# Mutating an antibody Fv against a YkoF domain protein

Our starting design is an antibody Fv that sits across a helix and a neighboring strand of its target, a putative thiamin/hydroxymethyl pyrimidine-binding YkoF domain protein from Moorellaceae. Every structure and binding outcome here is a computed prediction, and none comes from an assay.

The target sequence: MMLACQLSLYPLGTAAYTPVIKEAVAALEQSGVEVEVNAMSTIIRGEEEAIWRAARQLFRVAADRGEAVLIMTVSNRCGCKVATG

The starting design: VH: QVQLVQSGGGVVQPRRSLRLSCAASGFTFSKSNMHWVRQAPGKGLEWVAVILRVLGSEYYADSVKGRFTVSRDNSKNTLYLQMNSLRAEDTSVYYCARTNYIINTETGKAELSLTWGQGTLVTVSS VL: QPVLTQPPSASGSPGQRVTISCSGSSSNIGAFGVNWYQQLPGTAPKLLIYSDNKRPSGVPDRFSGSKSGTSASLAISGLQSEDEAVYYCAAGHLNLSKFSVFGGGTKLTVL

Here is the predicted structure of the unmutated complex.
Amino acid sequence: MMLACQLSLYPLGTAAYTPVIKEAVAALEQSGVEVEVNAMSTIIRGEEEAIWRAARQLFRVAADRGEAVLIMTVSNRCGCKVATG
Amino acid sequence: QVQLVQSGGGVVQPRRSLRLSCAASGFTFSKSNMHWVRQAPGKGLEWVAVILRVLGSEYYADSVKGRFTVSRDNSKNTLYLQMNSLRAEDTSVYYCARTNYIINTETGKAELSLTWGQGTLVTVSS
Amino acid sequence: QPVLTQPPSASGSPGQRVTISCSGSSSNIGAFGVNWYQQLPGTAPKLLIYSDNKRPSGVPDRFSGSKSGTSASLAISGLQSEDEAVYYCAAGHLNLSKFSVFGGGTKLTVL
């Protein structure tokens, strides 16, 4: 099952915010999913198991540095195949 | 055709500098993660550096950190490795590599696009 | 020193099945997908398997990959003389000073 997932990661506390975000994105780039980063959020698309692993790894990177919040919106409306009209 | 064509290798004395180039064609260079991987004569593969398409983040192996700099020029579709303070143990064939995970819209599946350059030899000797 | 552990050599007769193991940790194989590369003498590596068990277009289906926990395996069935090469496993890594880690390579000899 192909999923699309919007991710918003919020490191908490006094840890350097930018290095945590950069490391989390680096983990996503290695997770076998399509990654789209924009000013408001990160969108990942891929197979279901890859999406769950990518999200888990993203959070683990942040959690190893301190407390964090991850907000996820998950849909099976991936838009991965070109629709025919 | 997707291609990575490398140049800039050669023989150089220790503590000197050298810049490697990797010219890309056949894909959207600015949307790809670009790596340097090296292989010492008769040895295995060792990751050296990456420059990510997102945020321009650069990461380096501990063995080269502070001495090597990866960079890209999207207007020239070219990846660079600036190697300073070279040591004998830096002697290797250096490969550039491109990675990109994309959805194949015909199959609806995530696929890895991965391409290696042909390699260029750097020899650091007195 | 390679981060992932592979046997330095493997061998098999034509038509046989050979497996090559790759051992890592929770920080690499346990966290990220495993790629396998084939390197023929004097050439750049070539992607053989990605994301544990997926084959790129053009790779014969006699090559297959699997992963269990922190270990991965490449299987080659119907062994042919052109399969004689060095095989490397690779994975991502949670420590960004390592980013992408490789095994030491396995030299496959076809008898």

Numbering runs sequentially along each chain. Binder residues are marked VH or VL, and unmarked residues belong to the target.

The VH CDR-H2 loop lies along the target's helix, from K22 to E29. CDR-H3 runs past G32 and the strand residue E34 to the loop holding C80 and V82. VL gathers around Q30 and also reaches Q57 and E47. We compare each new design with the running best, beginning with this one.

## VL: F to L at position 32

VL F32, in CDR-L1, rests against Q30 near the end of the target's helix. With L here, the complex is likely looser than with the running best, so we keep F. No reliable pose emerges, leaving us to infer that a smaller, branched side chain cannot replace the flat ring.

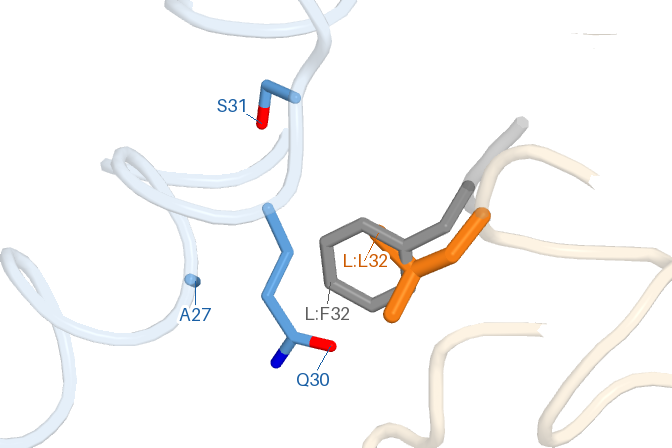
VL F to L at position 32 near target A27, Q30 and S31, with the old side chain gray, the new one orange and target residues blue. Each close-up shows one of several predicted models, with close polar atoms joined by dashes; some don't hold up in repeat predictions, and the text doesn't count them.

## VL: F to Q at position 32

Now the same ring on Q30 gives way to a polar amide. If this mutation is made, binding is likely to be far poorer, and F stays. Again the pose is uncertain. Taken together, the substitutions suggest that nonpolar character helps here and an aromatic ring helps more.

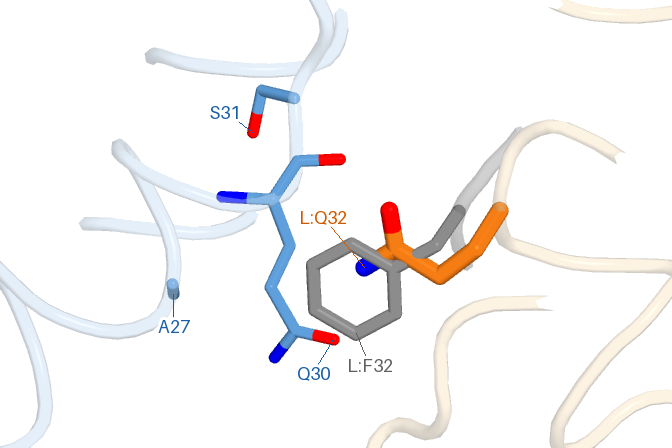
VL F to Q at position 32, with target A27, Q30 and S31.

## VL: H to N at position 93

VL H93, in CDR-L3, only grazes Q30. Versus the running best, the N variant is probably the stronger binder, and we carry it forward. VL N93 hydrogen-bonds to Q30 through its backbone, so the side chain's role may be indirect, letting the loop settle against the helix.

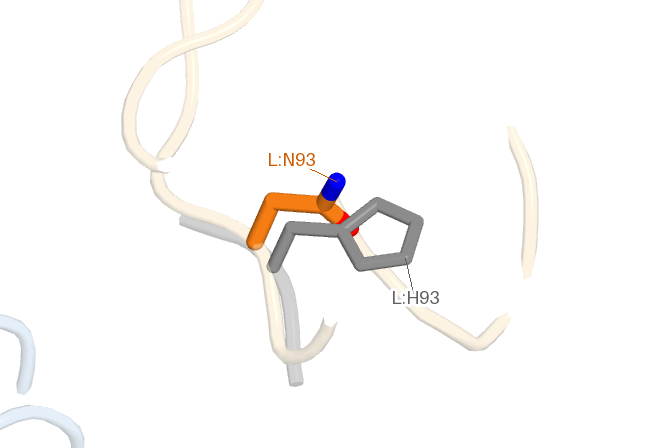
VL H to N at position 93, with no target residue close enough to draw.

## VH: E to G at position 106

VH E106, in CDR-H3, brushes the target's K81. With G in place, the target is predicted to be engaged about as well as by the running best, which we retain. The contact remains marginal. Although the charges are opposite, the acid apparently gains little from that lysine.

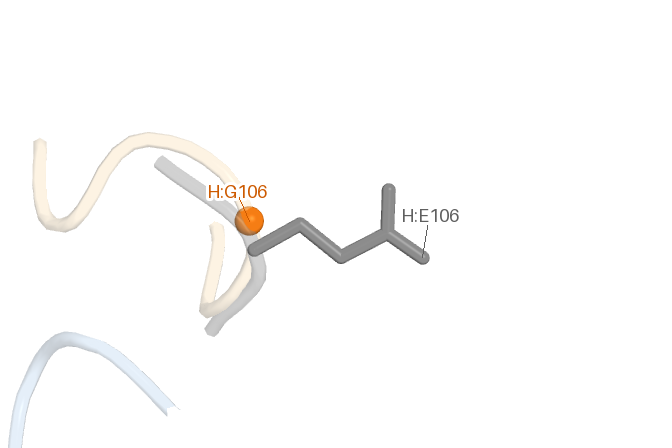
VH E to G at position 106, with no target residue near enough to show.

## VH: I to H at position 103

VH I103 nestles against E34, R45 and C80, and its backbone hydrogen-bonds to E34. The complex bearing H is likely much looser, so I stays. Histidine lies against M2 and C80, giving up E34 and R45, and VH T105 loses its backbone bond to V82. A flat, polar ring seems to unsettle a stretch of loop that isoleucine holds in place.

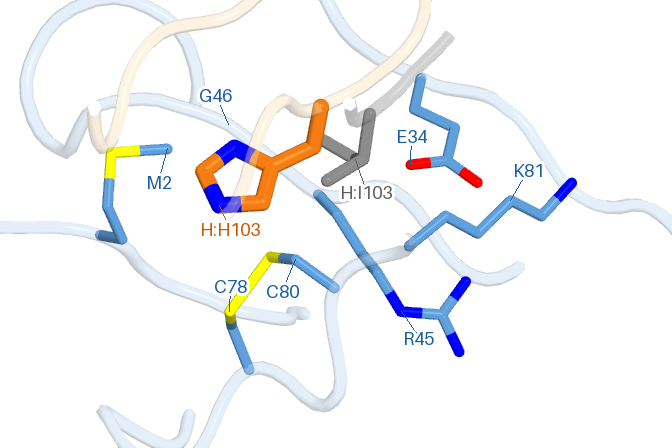
VH I to H at position 103, among target residues including M2, E34, R45 and C80.

## VH: A to V at position 110

VH A110, further along CDR-H3, makes only glancing contact with M2 and G32. If it becomes V, binding is likely to be better, and this design becomes the running best. Valine packs against the target's V33, its added methyl groups plausibly filling space that alanine leaves open.

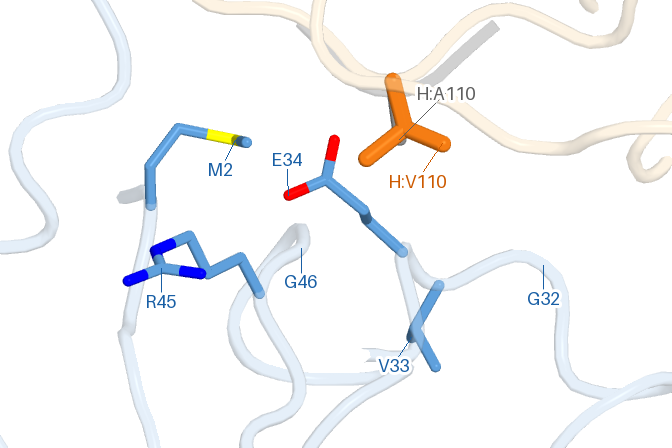
VH A to V at position 110, with target residues including M2, G32 and V33.

## VH: Y to L at position 101

VH Y101 lies over G32, in the loop just beyond the target's helix. Versus the running best, the L variant is probably a much weaker binder, and we set it aside. It has no dependable pose. Glycine leaves backbone exposed, which a flat ring may cover better than a branched chain can.

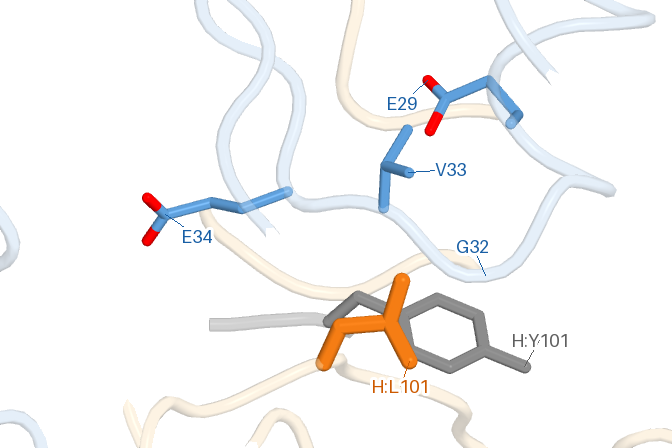
VH Y to L at position 101, with target E29, G32, V33 and E34.

## VH: Y to Q at position 59

In the running best, VH Y59 of CDR-H2 leans on A26. With Q in place, modelled engagement is far worse, so we keep Y. Glutamine merely skims E23. New packing appears elsewhere, with VH R53 on V35, VH S57 on K22 and VL F99 on A26, but it apparently cannot replace the ring's cover over that small nonpolar patch.

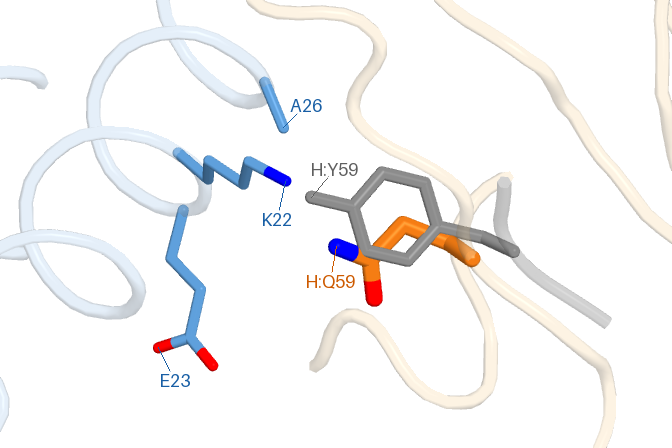
VH Y to Q at position 59, with target K22, E23 and A26.

## VH: R to N at position 53

VH R53 forms a salt bridge with E29 and hydrogen-bonds to the backbone of V35, linking the target's helix and strand. With N, the complex is likely far looser, and R remains. The variant cannot be placed with confidence. Asparagine presumably lacks both the charge and the reach for this job.

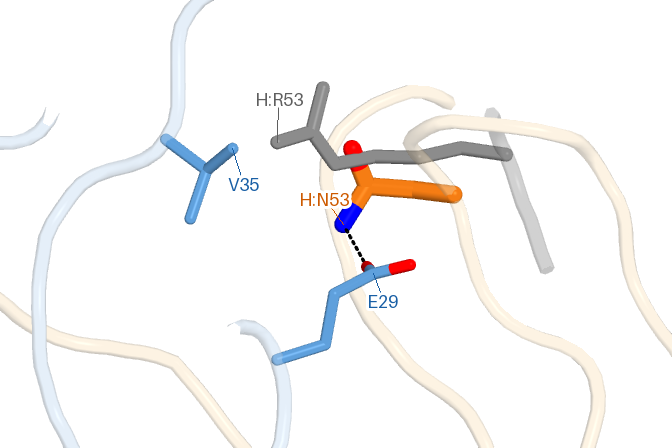
VH R to N at position 53, with target E29 and V35.

## VL: A to S at position 31

VL A31 hydrogen-bonds through its backbone to Q57, on another target helix. If S is substituted, binding is likely to be comparable, and we stay with A. The bond persists, as we might expect when a backbone contact meets a small change of side chain.

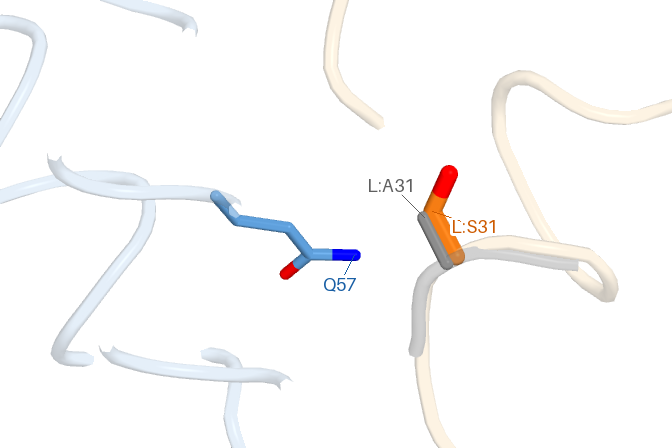
VL A to S at position 31, with target Q57.

## VH: Y to T at position 101

We return to the ring over G32, this time with a short side chain that retains a hydroxyl. The T variant is probably a far weaker binder than the running best, so Y stays. Its pose is unresolved too. Neither leucine's nonpolar bulk nor threonine's hydroxyl suffices, which points to tyrosine's ring or reach.

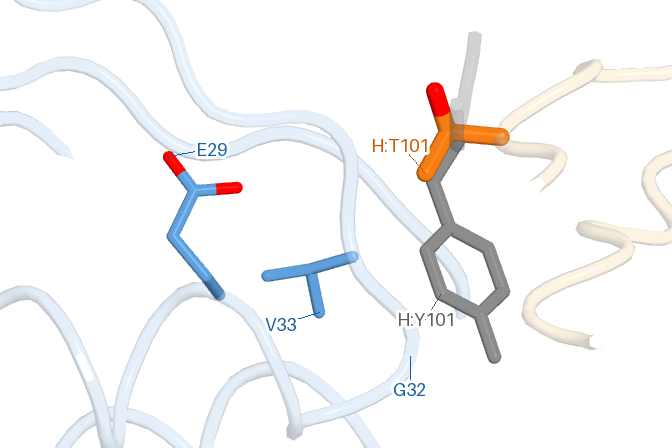
VH Y to T at position 101, with target E29, G32 and V33.

## VL: G to S at position 92

VL G92 sits at the fringe of Q30. With S in place, the target is expected to be engaged about equally well, and we keep G. Serine packs against Q30 and hydrogen-bonds to it, but the backbone bonds from VL N93 to Q30 and VL A31 to Q57 disappear. Gains and losses seem to cancel.

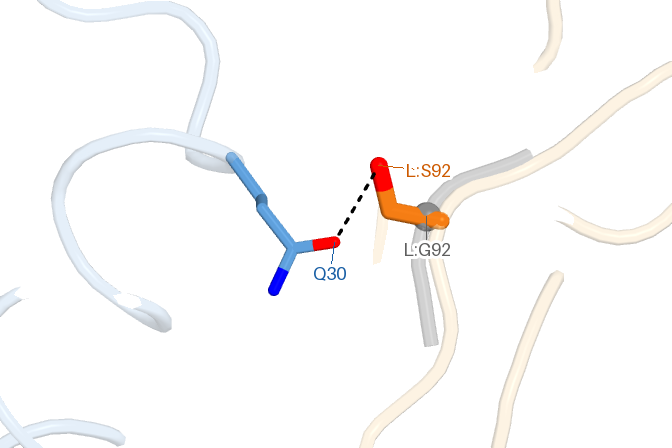
VL G to S at position 92, with target Q30.

## VH: N to H at position 33

VH N33, in CDR-H1, hydrogen-bonds to E29, the same acid that VH R53 holds. The complex bearing H is likely much looser, so N is retained. We have no trustworthy pose to inspect. Histidine can donate a hydrogen bond, but its larger ring may not fit the geometry here.

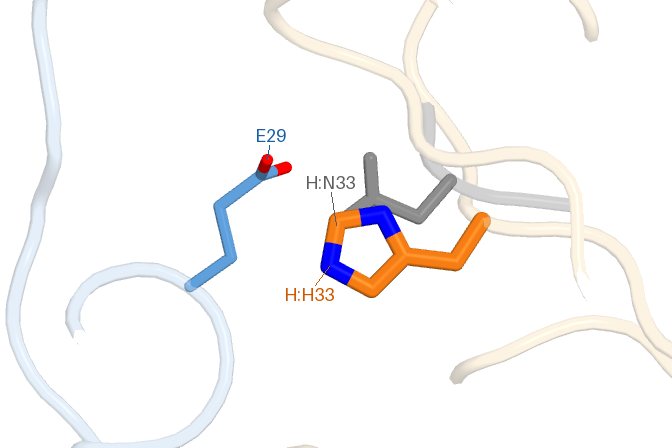
VH N to H at position 33, with target E29.

## VH: L to Y at position 55

VH L55, in CDR-H2, rests on K22. If it becomes Y, binding is likely to be better, and we carry the mutation forward. Tyrosine keeps K22 and adds I21 and V25. Its broad ring probably covers more of the helix's nonpolar face, including the hydrocarbon stem of the lysine.

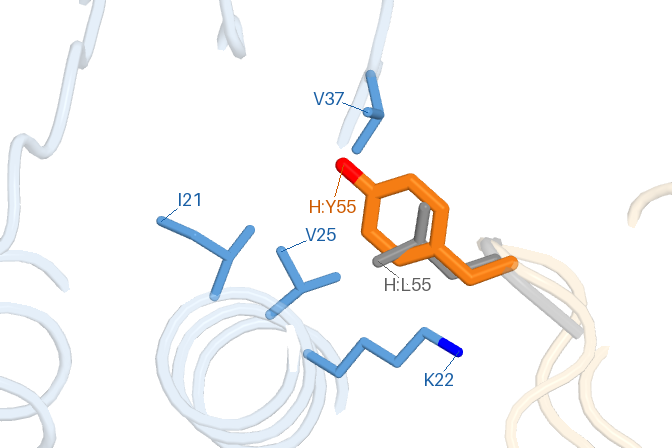
VH L to Y at position 55, with target I21, K22, V25 and V37.

## VH: T to S at position 105

VH T105 packs against V82, and their backbones share a hydrogen bond. Versus the running best, the S variant is probably an equally good binder, and T stays. Both interactions survive, suggesting that threonine's extra methyl group contributes little.

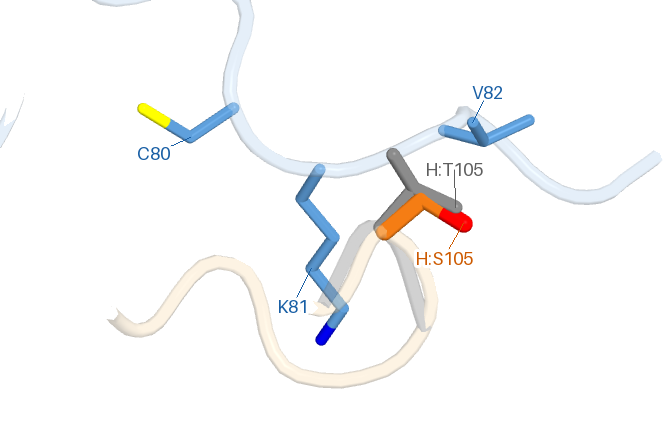
VH T to S at position 105, with target C80, K81 and V82.

## VH: R to G at position 53

Here the side chain linking E29 and V35 is removed entirely. With G in place, predicted engagement is far worse, so we keep R. Glycine hardly reaches E29. VH L52 and VH V54 now lie against that acid, the latter adding a backbone bond, but VH N33 loses its bond to it. VH Y55 also leaves I21, and VH V110 leaves V33. As with asparagine, the likely problem is the missing long, charged anchor.

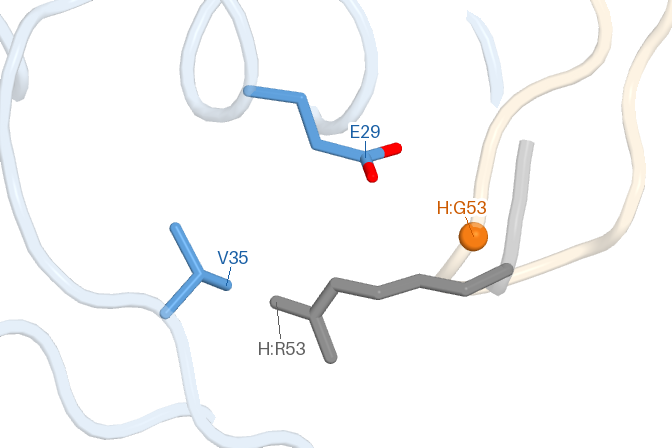
VH R to G at position 53, with target E29 and V35.

## VL: G to I at position 33

VL G33, in CDR-L1, has no lasting contact with the target. The complex bearing I is likely no different in strength from the running best, and G stays. Isoleucine meets S31, and VL A31 and VL F32 pack against Q57, while VH Y55 loses I21. The added packing may simply be offset by that loss.

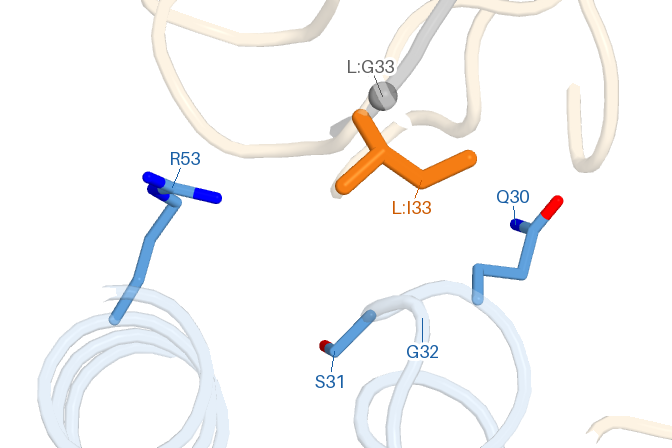
VL G to I at position 33, with target Q30, S31, G32 and R53.

## What this target wants from a binder

The best design overall carries H to N at VL position 93, A to V at VH position 110, and L to Y at VH position 55. It is predicted to bind far better than the start, with a confidently modelled interface.

Its sequence: VH: QVQLVQSGGGVVQPRRSLRLSCAASGFTFSKSNMHWVRQAPGKGLEWVAVILRVYGSEYYADSVKGRFTVSRDNSKNTLYLQMNSLRAEDTSVYYCARTNYIINTETGKVELSLTWGQGTLVTVSS VL: QPVLTQPPSASGSPGQRVTISCSGSSSNIGAFGVNWYQQLPGTAPKLLIYSDNKRPSGVPDRFSGSKSGTSASLAISGLQSEDEAVYYCAAGNLNLSKFSVFGGGTKLTVL

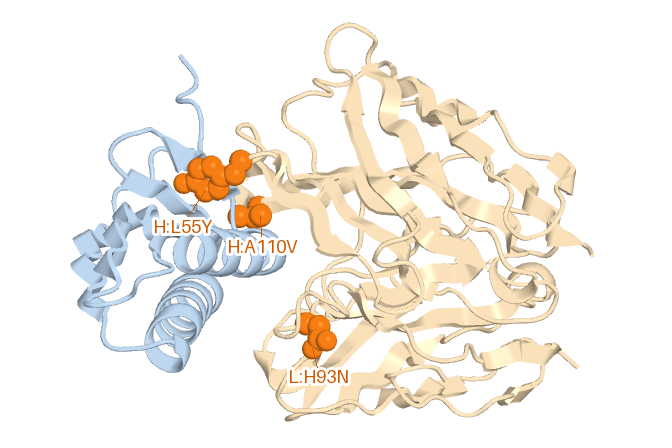
The whole final complex, with the target pale blue, the binder pale orange and side chains that differ from the start as orange spheres.

The predictions favor a polar anchor on the target's E29, with long, positive R at VH 53 and compact N at VH 33. They also favor aromatic rings on the helix and the loop beyond it: VH Y55 over I21, K22 and V25, VH Y59 on A26, VL F32 on A27 and Q30, and VH Y101 over G32.

In CDR-H3 they favor branched, nonpolar side chains, with VH I103 against E34, R45 and C80, and VH V110 against V33. At VL 93, N is preferred to H, apparently supporting a backbone bond to Q30. VH L52, VH V54, VL L96 and VL F99 add packing, and VL K54 pairs with E47, though their importance is untested.

There is latitude for the substitutions tried at VH 105 and 106 and VL 31, 33 and 92, but extra contacts bring no predicted gain when others are lost in exchange. The changes to avoid, on these predictions, are shortening VH R53, putting histidine at VH 33 or 103, and trading the rings at VH 59, VH 101 or VL 32 for smaller, nonaromatic side chains.